User: The target is a bacterial probable [Fe-S]-dependent transcriptional repressor: MISLLQVRDAVALNGRADAKLLSHQLSASLSMVEAMLEQLTVMGKLEKLNATACLSGSCKQCPEVQQCDTVVYRIAGGY

The starting antibody Fv is: VH: QVQLVQSGAEVKKPGSSVKVSCKASGYTSTSAFISWVRQAPGQGLEYLGIITLNNGLTNYNEKFKGRVTITADKSTSTAYMELSSLRSEDTAVYYCARSDSSLLPPIRTMEVWGQGTMVTVSS VL: DVVMTQSPLSLPVTLGQPASISCRSSQSLVNGNGSNALYWFQQRPGQSPRRLIYEASNRDSGVPDRFSGSGSGTDFTLKISRVEAEDVGVYYCMQGREMPRTFGQGTKLEIK

In silico complex, binder last:
């Protein structure tokens, strides 16, 4: 079973990540990863980015709407 | 104090592979990242990729994807970087650098560096 | 990739005089909490890089107080208030906001 620390570190490793990416990387169900990302956000360890944000680091719309419509997470400050 | 000790210098022929080790010694936390950076003679620093020691996840610089493989052995506190299909342009000093990622933030990016491993690729 | 541009690339300095190195990023390095993901490294001749400054302005333990970092967003500066002989080497900035991590070209500081 994956841990909250493993999810946090996976976000840090990628720089920014969505639940689908982490579900694949951690071999864990999407619903489990979504719950863990939400828990880490409530704890103040992650921050959410704009739902239309791309993983390119800009606020541009992605070519694939499916990729840009997901919630993207990043380590909240201090790291 | 954590120290990173890398394996010794290597001379390789084009087309072969090299595997460099990076062993952490001294007091170490249970959670860290190991990054790999190289420096060609007289040139700047170039990032290769990173691994988490707690579960072995990696992220590679796309420039090297397909040729670089980073692995770790948590039981020996050792990370490895393997570069395949070597070219003369891969002649460089290869560094590992550690970032502590223990439960409490912050993650301290590239806080400790290894001594470097010279890899020479010549025919 | 985030492009990091340093200036100058070569910095001859008279012993005891100040030195200033600029680093500019192609994207903002500001984190959500207002901190900046910008790091400075020193590489003395024949040695591994050593981190000097983390998050733009925080000196690492054991780094002399003549070193200071400043800046925010896309423009950053490393200053040495009085250059000493031991400061000879190459200085690199690095951004830590996006993957892959990227470095500036390096600034070679030498005593003239």
């Amino acid at each position: 079973m994956i841990s909250l620390l493993q999810v946090r570190d996976a976000v840090a490793l990628n720089g920014r990540a969505d639940a689908k990416l982490l579900s694949h990387q951690l071999s864990a169900s999407l619903s489990m990863v979504e719950a863990m990302l939400e828990q880490l956000t409530v704890m103040g360890k992650l921050e959410k980015l704009n739902a239309t944000a791309c993983l390119s680091g800009s606020c541009k719309q992605c070519p694939e709407v499916q990729q840009c419509d997901t919630v993207v997470y990043r380590i909240a400050g201090g790291y | 104090q954590v120290q990173l000790v890398q394996s010794g210098a290597e001379v390789k022929k084009p087309g072969s592979s090299v595997k460099v080790s990076c062993k952490a010694s001294g007091y170490t936390s249970t959670s860290a990242f190991i990054s790999w950076v190289r420096q060609a003679p007289g040139q700047g620093l170039e990032y290769l990729g990173i691994i988490t020691l707690n579960n072995g996840l990696t992220n590679y610089n796309e420039k090297f994807k397909g040729r670089v493989t980073i692995t770790a052995d948590k039981s020996t506190s050792t990370a490895y970087m393997e570069l395949s299909s070597l070219r003369s342009e891969d002649t460089a000093v290869y560094y590992c650098a550690r970032s502590d990622s223990s439960l409490l933030p912050p993650i301290r990016t590239m806080e400790v560096w290894g001594q470097g491993t010279m890899v020479t690729v010549s025919s | 990739d985030v492009v990091m541009t340093q200036s100058p690339l070569s910095l001859p300095v008279t012993l005891g005089q100040p030195a200033s190195i600029s680093c500019r990023s192609s994207q903002s390095l500001v984190n959500g909490n207002g901190s900046n993901a910008l790091y400075w490294f020193q590489q003395r001749p024949g040695q591994s890089p050593r981190r000097l400054i983390y998050e733009a302005s925080n000196r690492d333990s054991g780094v002399p107080d003549r070193f200071s970092g400043s800046g925010s967003g896309t423009d950053f500066t490393l200053k040495i208030s009085r250059v000493e002989a031991e400061d000879v080497g190459v200085y690199y900035c690095m951004q830590g906001r996006e993957m892959p991590r990227t470095f500036g070209q390096g600034t070679k500081l030498e005593i003239k």

Where do they meet?

Model: The heavy chain (HC) covers the target helix bearing R8, D9 and L13, while the light chain (LC) reaches target R16, E47, R74 and the C-terminal tail. Numbering is sequential along each chain. All structures and binding effects here are computed predictions, not laboratory measurements.

User: What does LC E55→W do?

Model: Predicted binding is unchanged. This CDR-L2 glutamate only grazes target G78, and tryptophan merely brushes target G77 and G78, so the position seems peripheral. The starting design remains the current lead, against which each mutant is compared.

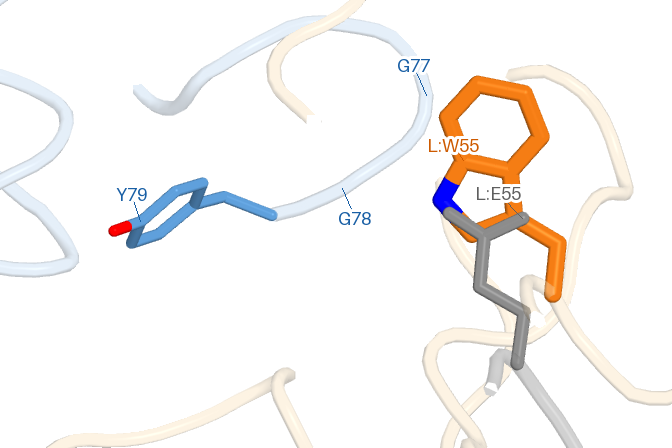
LC E55→W near target G77, G78 and Y79, with the old side chain gray, the new one orange and target residues blue. In every panel, a dashed line is a polar contact in that particular model; only those that persist from model to model count as bonds in the text.

User: And LC Q27→N + LC R97→A?

Model: Predicted affinity falls. LC position 27 has no stable target contact either way. In CDR-L3, LC R97 rests against target R74 and hydrogen-bonds to it through the backbone. Alanine loses both contacts, and the salt bridge from LC E98 to target R74 disappears. Alanine is the likelier cause, though neither mutation is isolated.

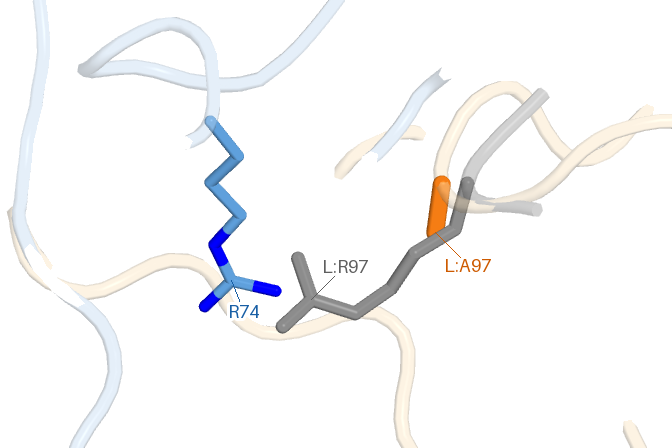
LC R97→A beside target R74.

User: What about HC S101→G + LC R97→E?

Model: This mutant is predicted to bind worse. LC E97 replaces a like-charge pairing with a salt bridge to target R74, but LC E98 loses its own bridge there. In CDR-H3, glycine gives up serine's hydrogen bond to target D9. Either mutation could be responsible.

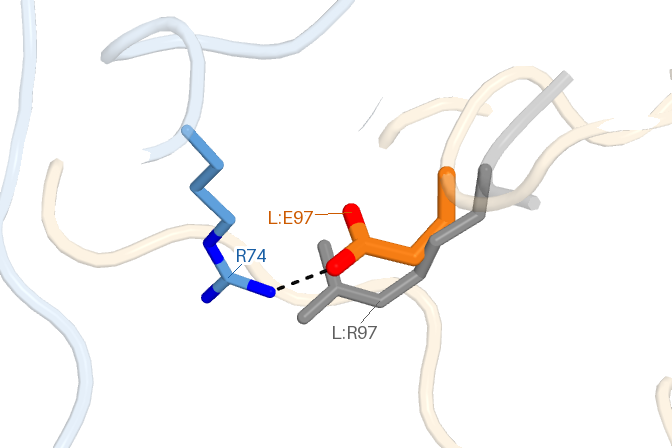
LC R97→E beside target R74.

User: How does HC N54→Y + HC N55→H fare?

Model: Predicted affinity holds steady. In CDR-H2, tyrosine drops the hydrogen bond to target D9, while histidine settles against target Q6 and bonds to it. The loss and gain may cancel.

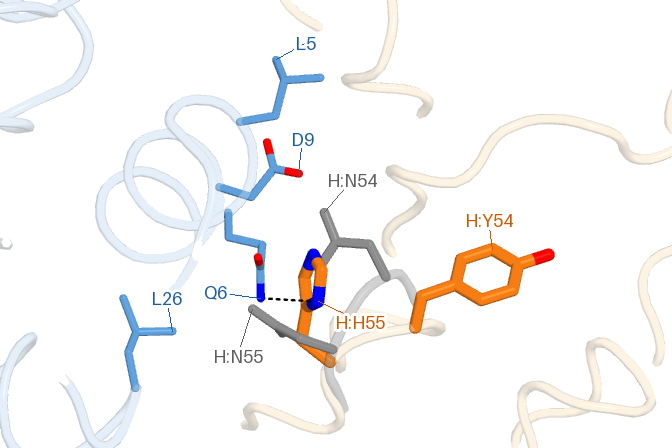
HC N54→Y + HC N55→H with target L5, Q6, D9 and L26.

User: And HC S102→D?

Model: Predicted binding is about the same. Both residues bond to target R8 through their backbone, and the added negative charge finds no salt bridge.

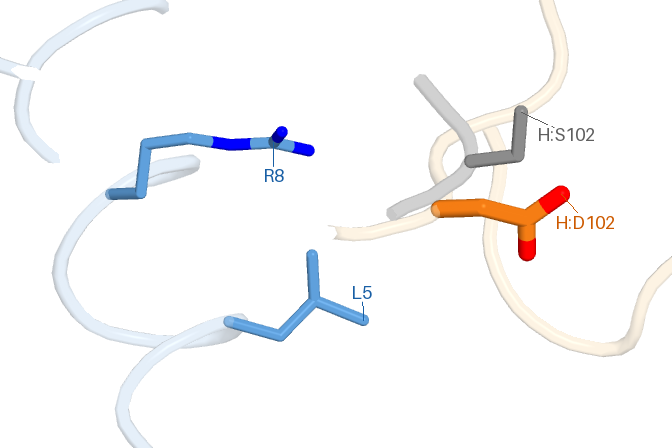
HC S102→D near target L5 and R8.

User: What happens with HC S101→E?

Model: Predicted binding is weaker. Serine's backbone bond to target R8 and side-chain bond to target D9 both vanish, leaving glutamate only skimming that arginine. A longer, acidic side chain probably sits poorly so near the target's aspartate.

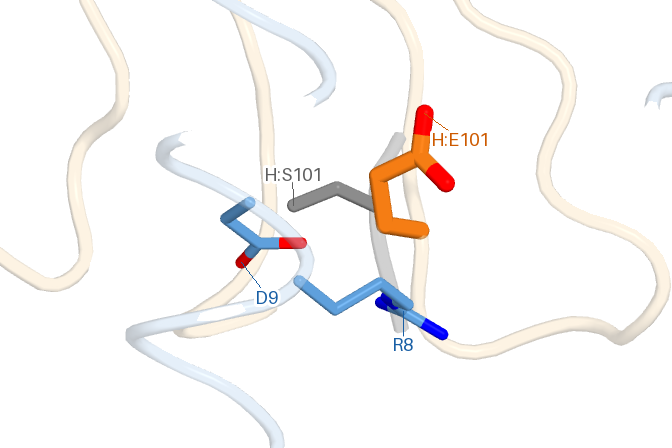
HC S101→E with target R8 and D9.

User: And HC S101→F?

Model: Predicted affinity stays level. Phenylalanine keeps the backbone bond to target R8 and lies against target R8, A12, I75 and Y79. That packing plausibly offsets the lost bond to target D9.

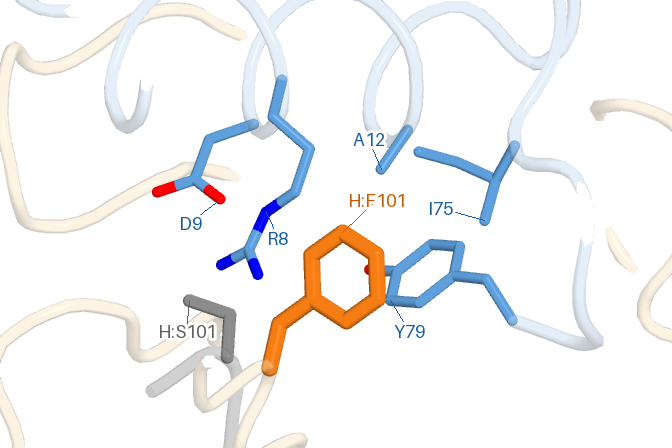
HC S101→F among target R8, D9, A12, I75 and Y79.

User: What does LC S35→G do?

Model: It leaves predicted binding unchanged. This CDR-L1 serine has only a glancing contact with target G78, which glycine lacks. LC R97 also loses its backbone bond to target R74, at no apparent cost.

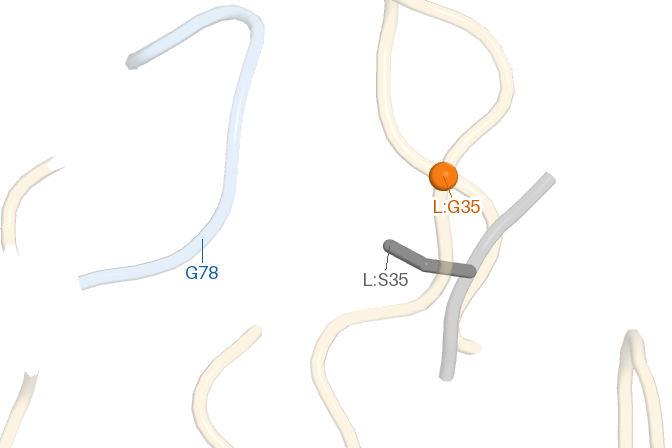
LC S35→G near target G78.

User: How about HC F33→K + HC T52→W?

Model: Predicted affinity falls sharply. HC F33 in CDR-H1 covers target D9, A12 and L13, and HC T52 in CDR-H2 also meets target D9 and L13. The mutant cannot be placed reliably, so its contacts are unknown. Losing the ring or crowding the helix with tryptophan could each contribute.

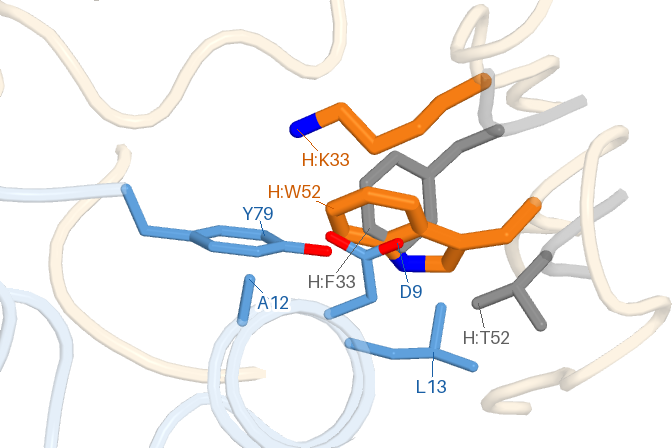
HC F33→K + HC T52→W with target D9, A12, L13 and Y79.

User: And HC S102→Y + LC N31→G?

Model: This mutant is predicted to bind better, and it becomes the current lead with both mutations carried forward. Tyrosine keeps the backbone bond to target R8. In CDR-L1, glycine trades asparagine's packing on target G77 for faint contact with target E47 and A76. Elsewhere, HC S101 now bonds to target R8 through its side chain instead of its backbone, and HC N54 meets target Q6. The loops may be settling differently, but the contacts offer no clear explanation, and neither mutation can take sole credit.

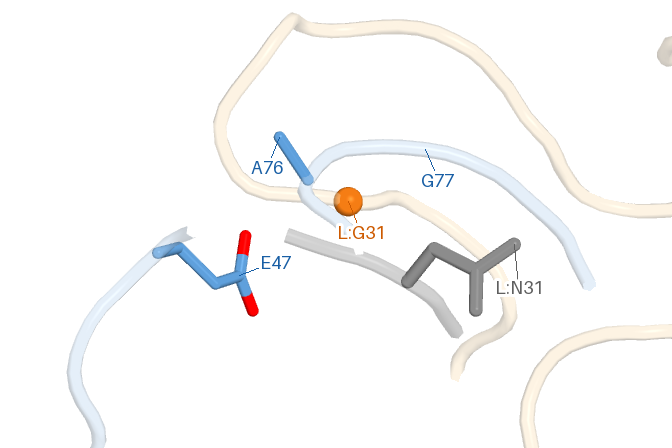
LC N31→G near target E47, A76 and G77.

User: What does HC T52→M do?

Model: Predicted affinity rises, so methionine joins the current lead. Where threonine touches target L13, the longer, flexible side chain lies along target Q6 and D9. LC R97 also gains a backbone bond to target Y79. These gains seem to outweigh the lost contacts of HC N54 with target Q6 and D9, and of HC F33 with target A12.

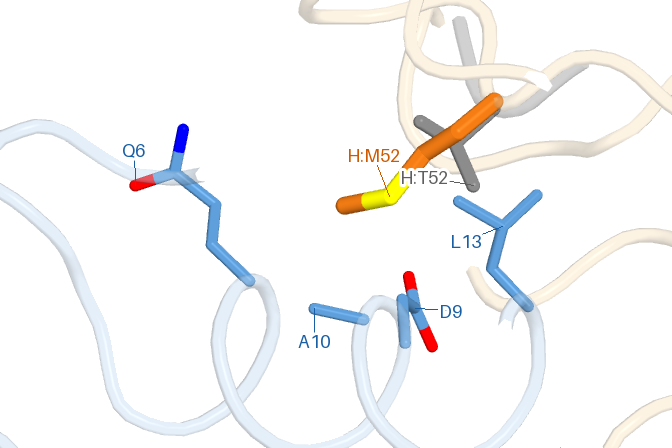
HC T52→M with target Q6, D9, A10 and L13.

User: And HC M52→Y?

Model: Predicted binding is comparable, and methionine stays. Tyrosine leaves target Q6 but rests on target D9 and hydrogen-bonds to it, while HC N54 takes over the contact with target Q6. This looks like an even exchange.

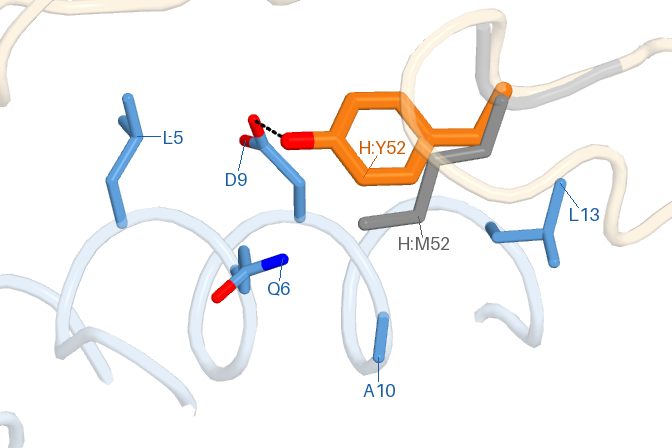
HC M52→Y with target L5, Q6, D9, A10 and L13.

User: What about HC F33→Y + HC L57→N?

Model: Predicted binding is far weaker. Tyrosine gains a hydrogen bond to target D9 but loses phenylalanine's contact with target L13. In CDR-H2, asparagine still touches target L13 but no longer reaches target Q25, and HC M52 leaves target Q6. Both mutations add polarity around a leucine that probably prefers nonpolar cover.

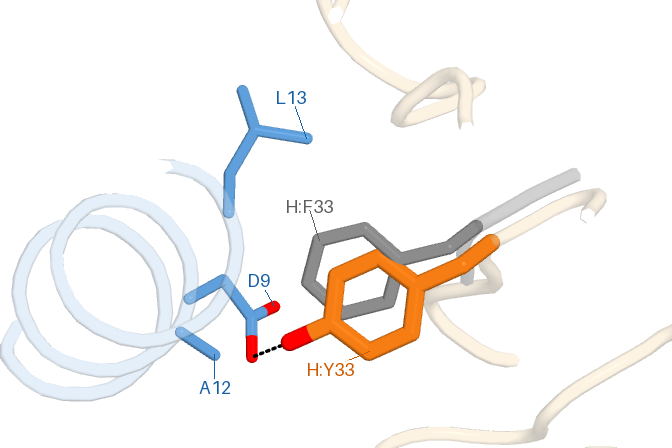
HC F33→Y beside target D9, A12 and L13.

User: And HC F33→Y + HC N59→D?

Model: Predicted binding is greatly reduced. Tyrosine again bonds to target D9 and loses target L13. Aspartate, lacking asparagine's amide donor, gives up the current lead's hydrogen bond to the target L13 backbone, and HC S101 loses its bond to target D9. The shared tyrosine is suspect, but it never appears alone.

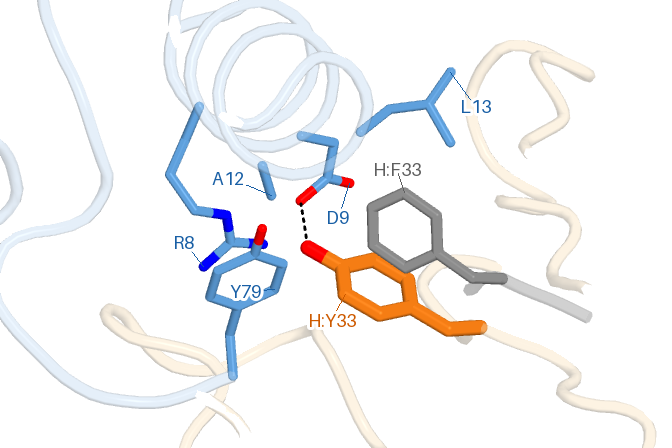
HC F33→Y with target R8, D9, A12, L13 and Y79.

User: How does HC F33→L + HC L57→F compare?

Model: It is predicted to bind worse. The smaller HC L33 only grazes target D9, while HC F57 keeps target Q25. Neither holds target L13, although HC M52 shifts onto it. Hydrophobicity alone therefore seems insufficient, and shape probably matters too.

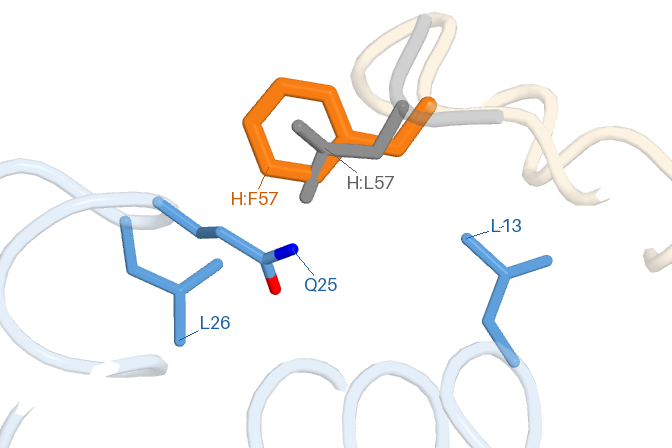
HC L57→F near target L13, Q25 and L26.

User: What about HC L103→I + HC T109→I?

Model: Predicted affinity hardly moves. In CDR-H3, HC I103 loses leucine's backbone bond to target R8. HC I109 still lies against target Y79 but has no hydroxyl to bond to its backbone. The contacts do not explain why these losses are tolerated.

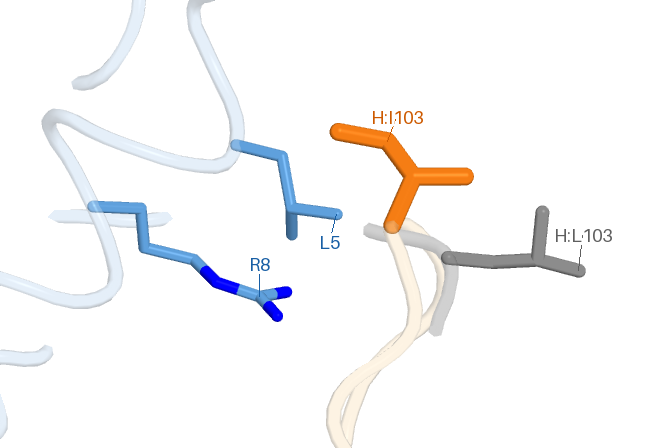
HC L103→I near target L5 and R8.

User: And HC Y102→E + HC T109→N?

Model: Predicted binding is essentially unchanged. In the current lead, HC Y102 only brushes target L5, and glutamate restores a backbone bond to target R8, so the ring appears dispensable. Asparagine preserves threonine's packing and hydrogen bond at target Y79. HC N59 loses its bond to target L13 without an evident penalty.

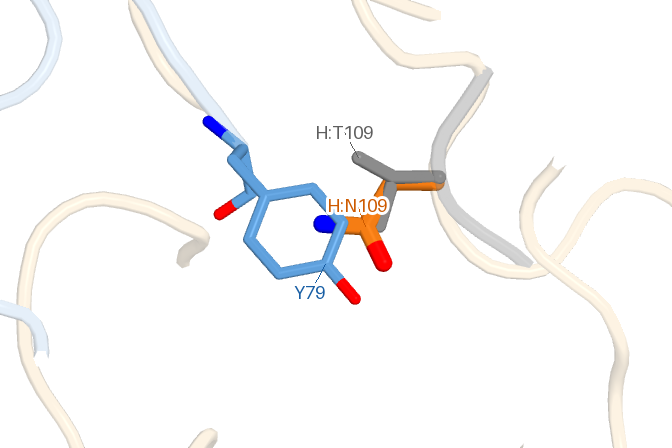
HC T109→N beside target Y79.

User: What does HC M52→D + LC R97→Y do?

Model: Predicted affinity stays about level. Aspartate gives up methionine's packing and brings a like charge near target D9. Tyrosine stays against target R74 and makes a backbone bond to it, but loses arginine's salt bridge to target E47 and bonds to target I75, G77 and Y79. LC E98 also loses its bridge to target R74. The contacts do not account for the neutral result.

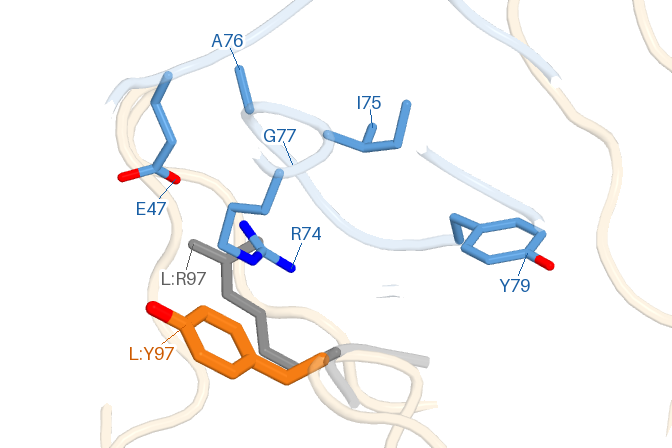
LC R97→Y with target E47, R74, I75, A76, G77 and Y79.

User: Which design ranks highest overall?

Model: The current lead, carrying HC T52→M + HC S102→Y + LC N31→G, is predicted to bind far better than the start, with a confidently modelled interface. Its sequence is: VH: QVQLVQSGAEVKKPGSSVKVSCKASGYTSTSAFISWVRQAPGQGLEYLGIIMLNNGLTNYNEKFKGRVTITADKSTSTAYMELSSLRSEDTAVYYCARSDSYLLPPIRTMEVWGQGTMVTVSS VL: DVVMTQSPLSLPVTLGQPASISCRSSQSLVGGNGSNALYWFQQRPGQSPRRLIYEASNRDSGVPDRFSGSGSGTDFTLKISRVEAEDVGVYYCMQGREMPRTFGQGTKLEIK

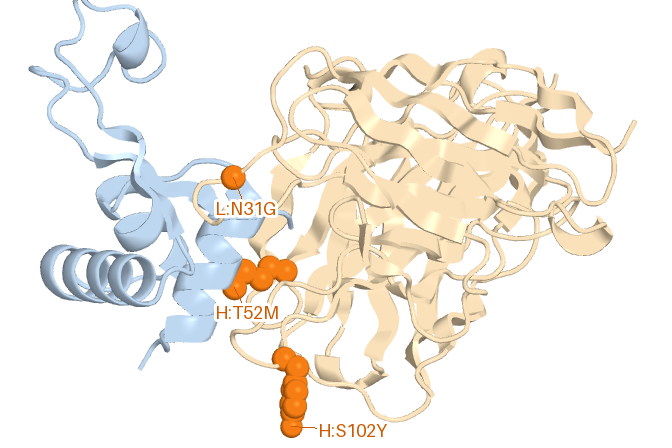
The whole complex, with the target pale blue, the binder pale orange and the side chains that differ from the start as orange spheres.

User: What does this target want from a binder?

Model: The predictions favor well-fitted nonpolar cover over target L13, supplied by HC F33 and HC L57, with the neutral amide of HC N59 alongside. At HC position 52, methionine is preferred to threonine and tyrosine does about as well, though the tolerated aspartate pairing suggests packing is not the whole story.

CDR-H3 holds target R8 largely through its backbone, which may explain the latitude at HC positions 102 and 103. HC position 101 accepts either a hydrogen-bonding serine or a packing phenylalanine. At target R74, a large side chain at LC position 97, arginine or tyrosine, appears more useful than a simple opposite charge. Beside the target's tail, glycine at LC position 31 belongs to the favored combination.

The predictions argue against glutamate at HC position 101 and, from paired mutations only, against alanine or glutamate at LC position 97. Above all, they discourage disturbing HC F33 together with its neighbors over the helix, even to gain a hydrogen bond.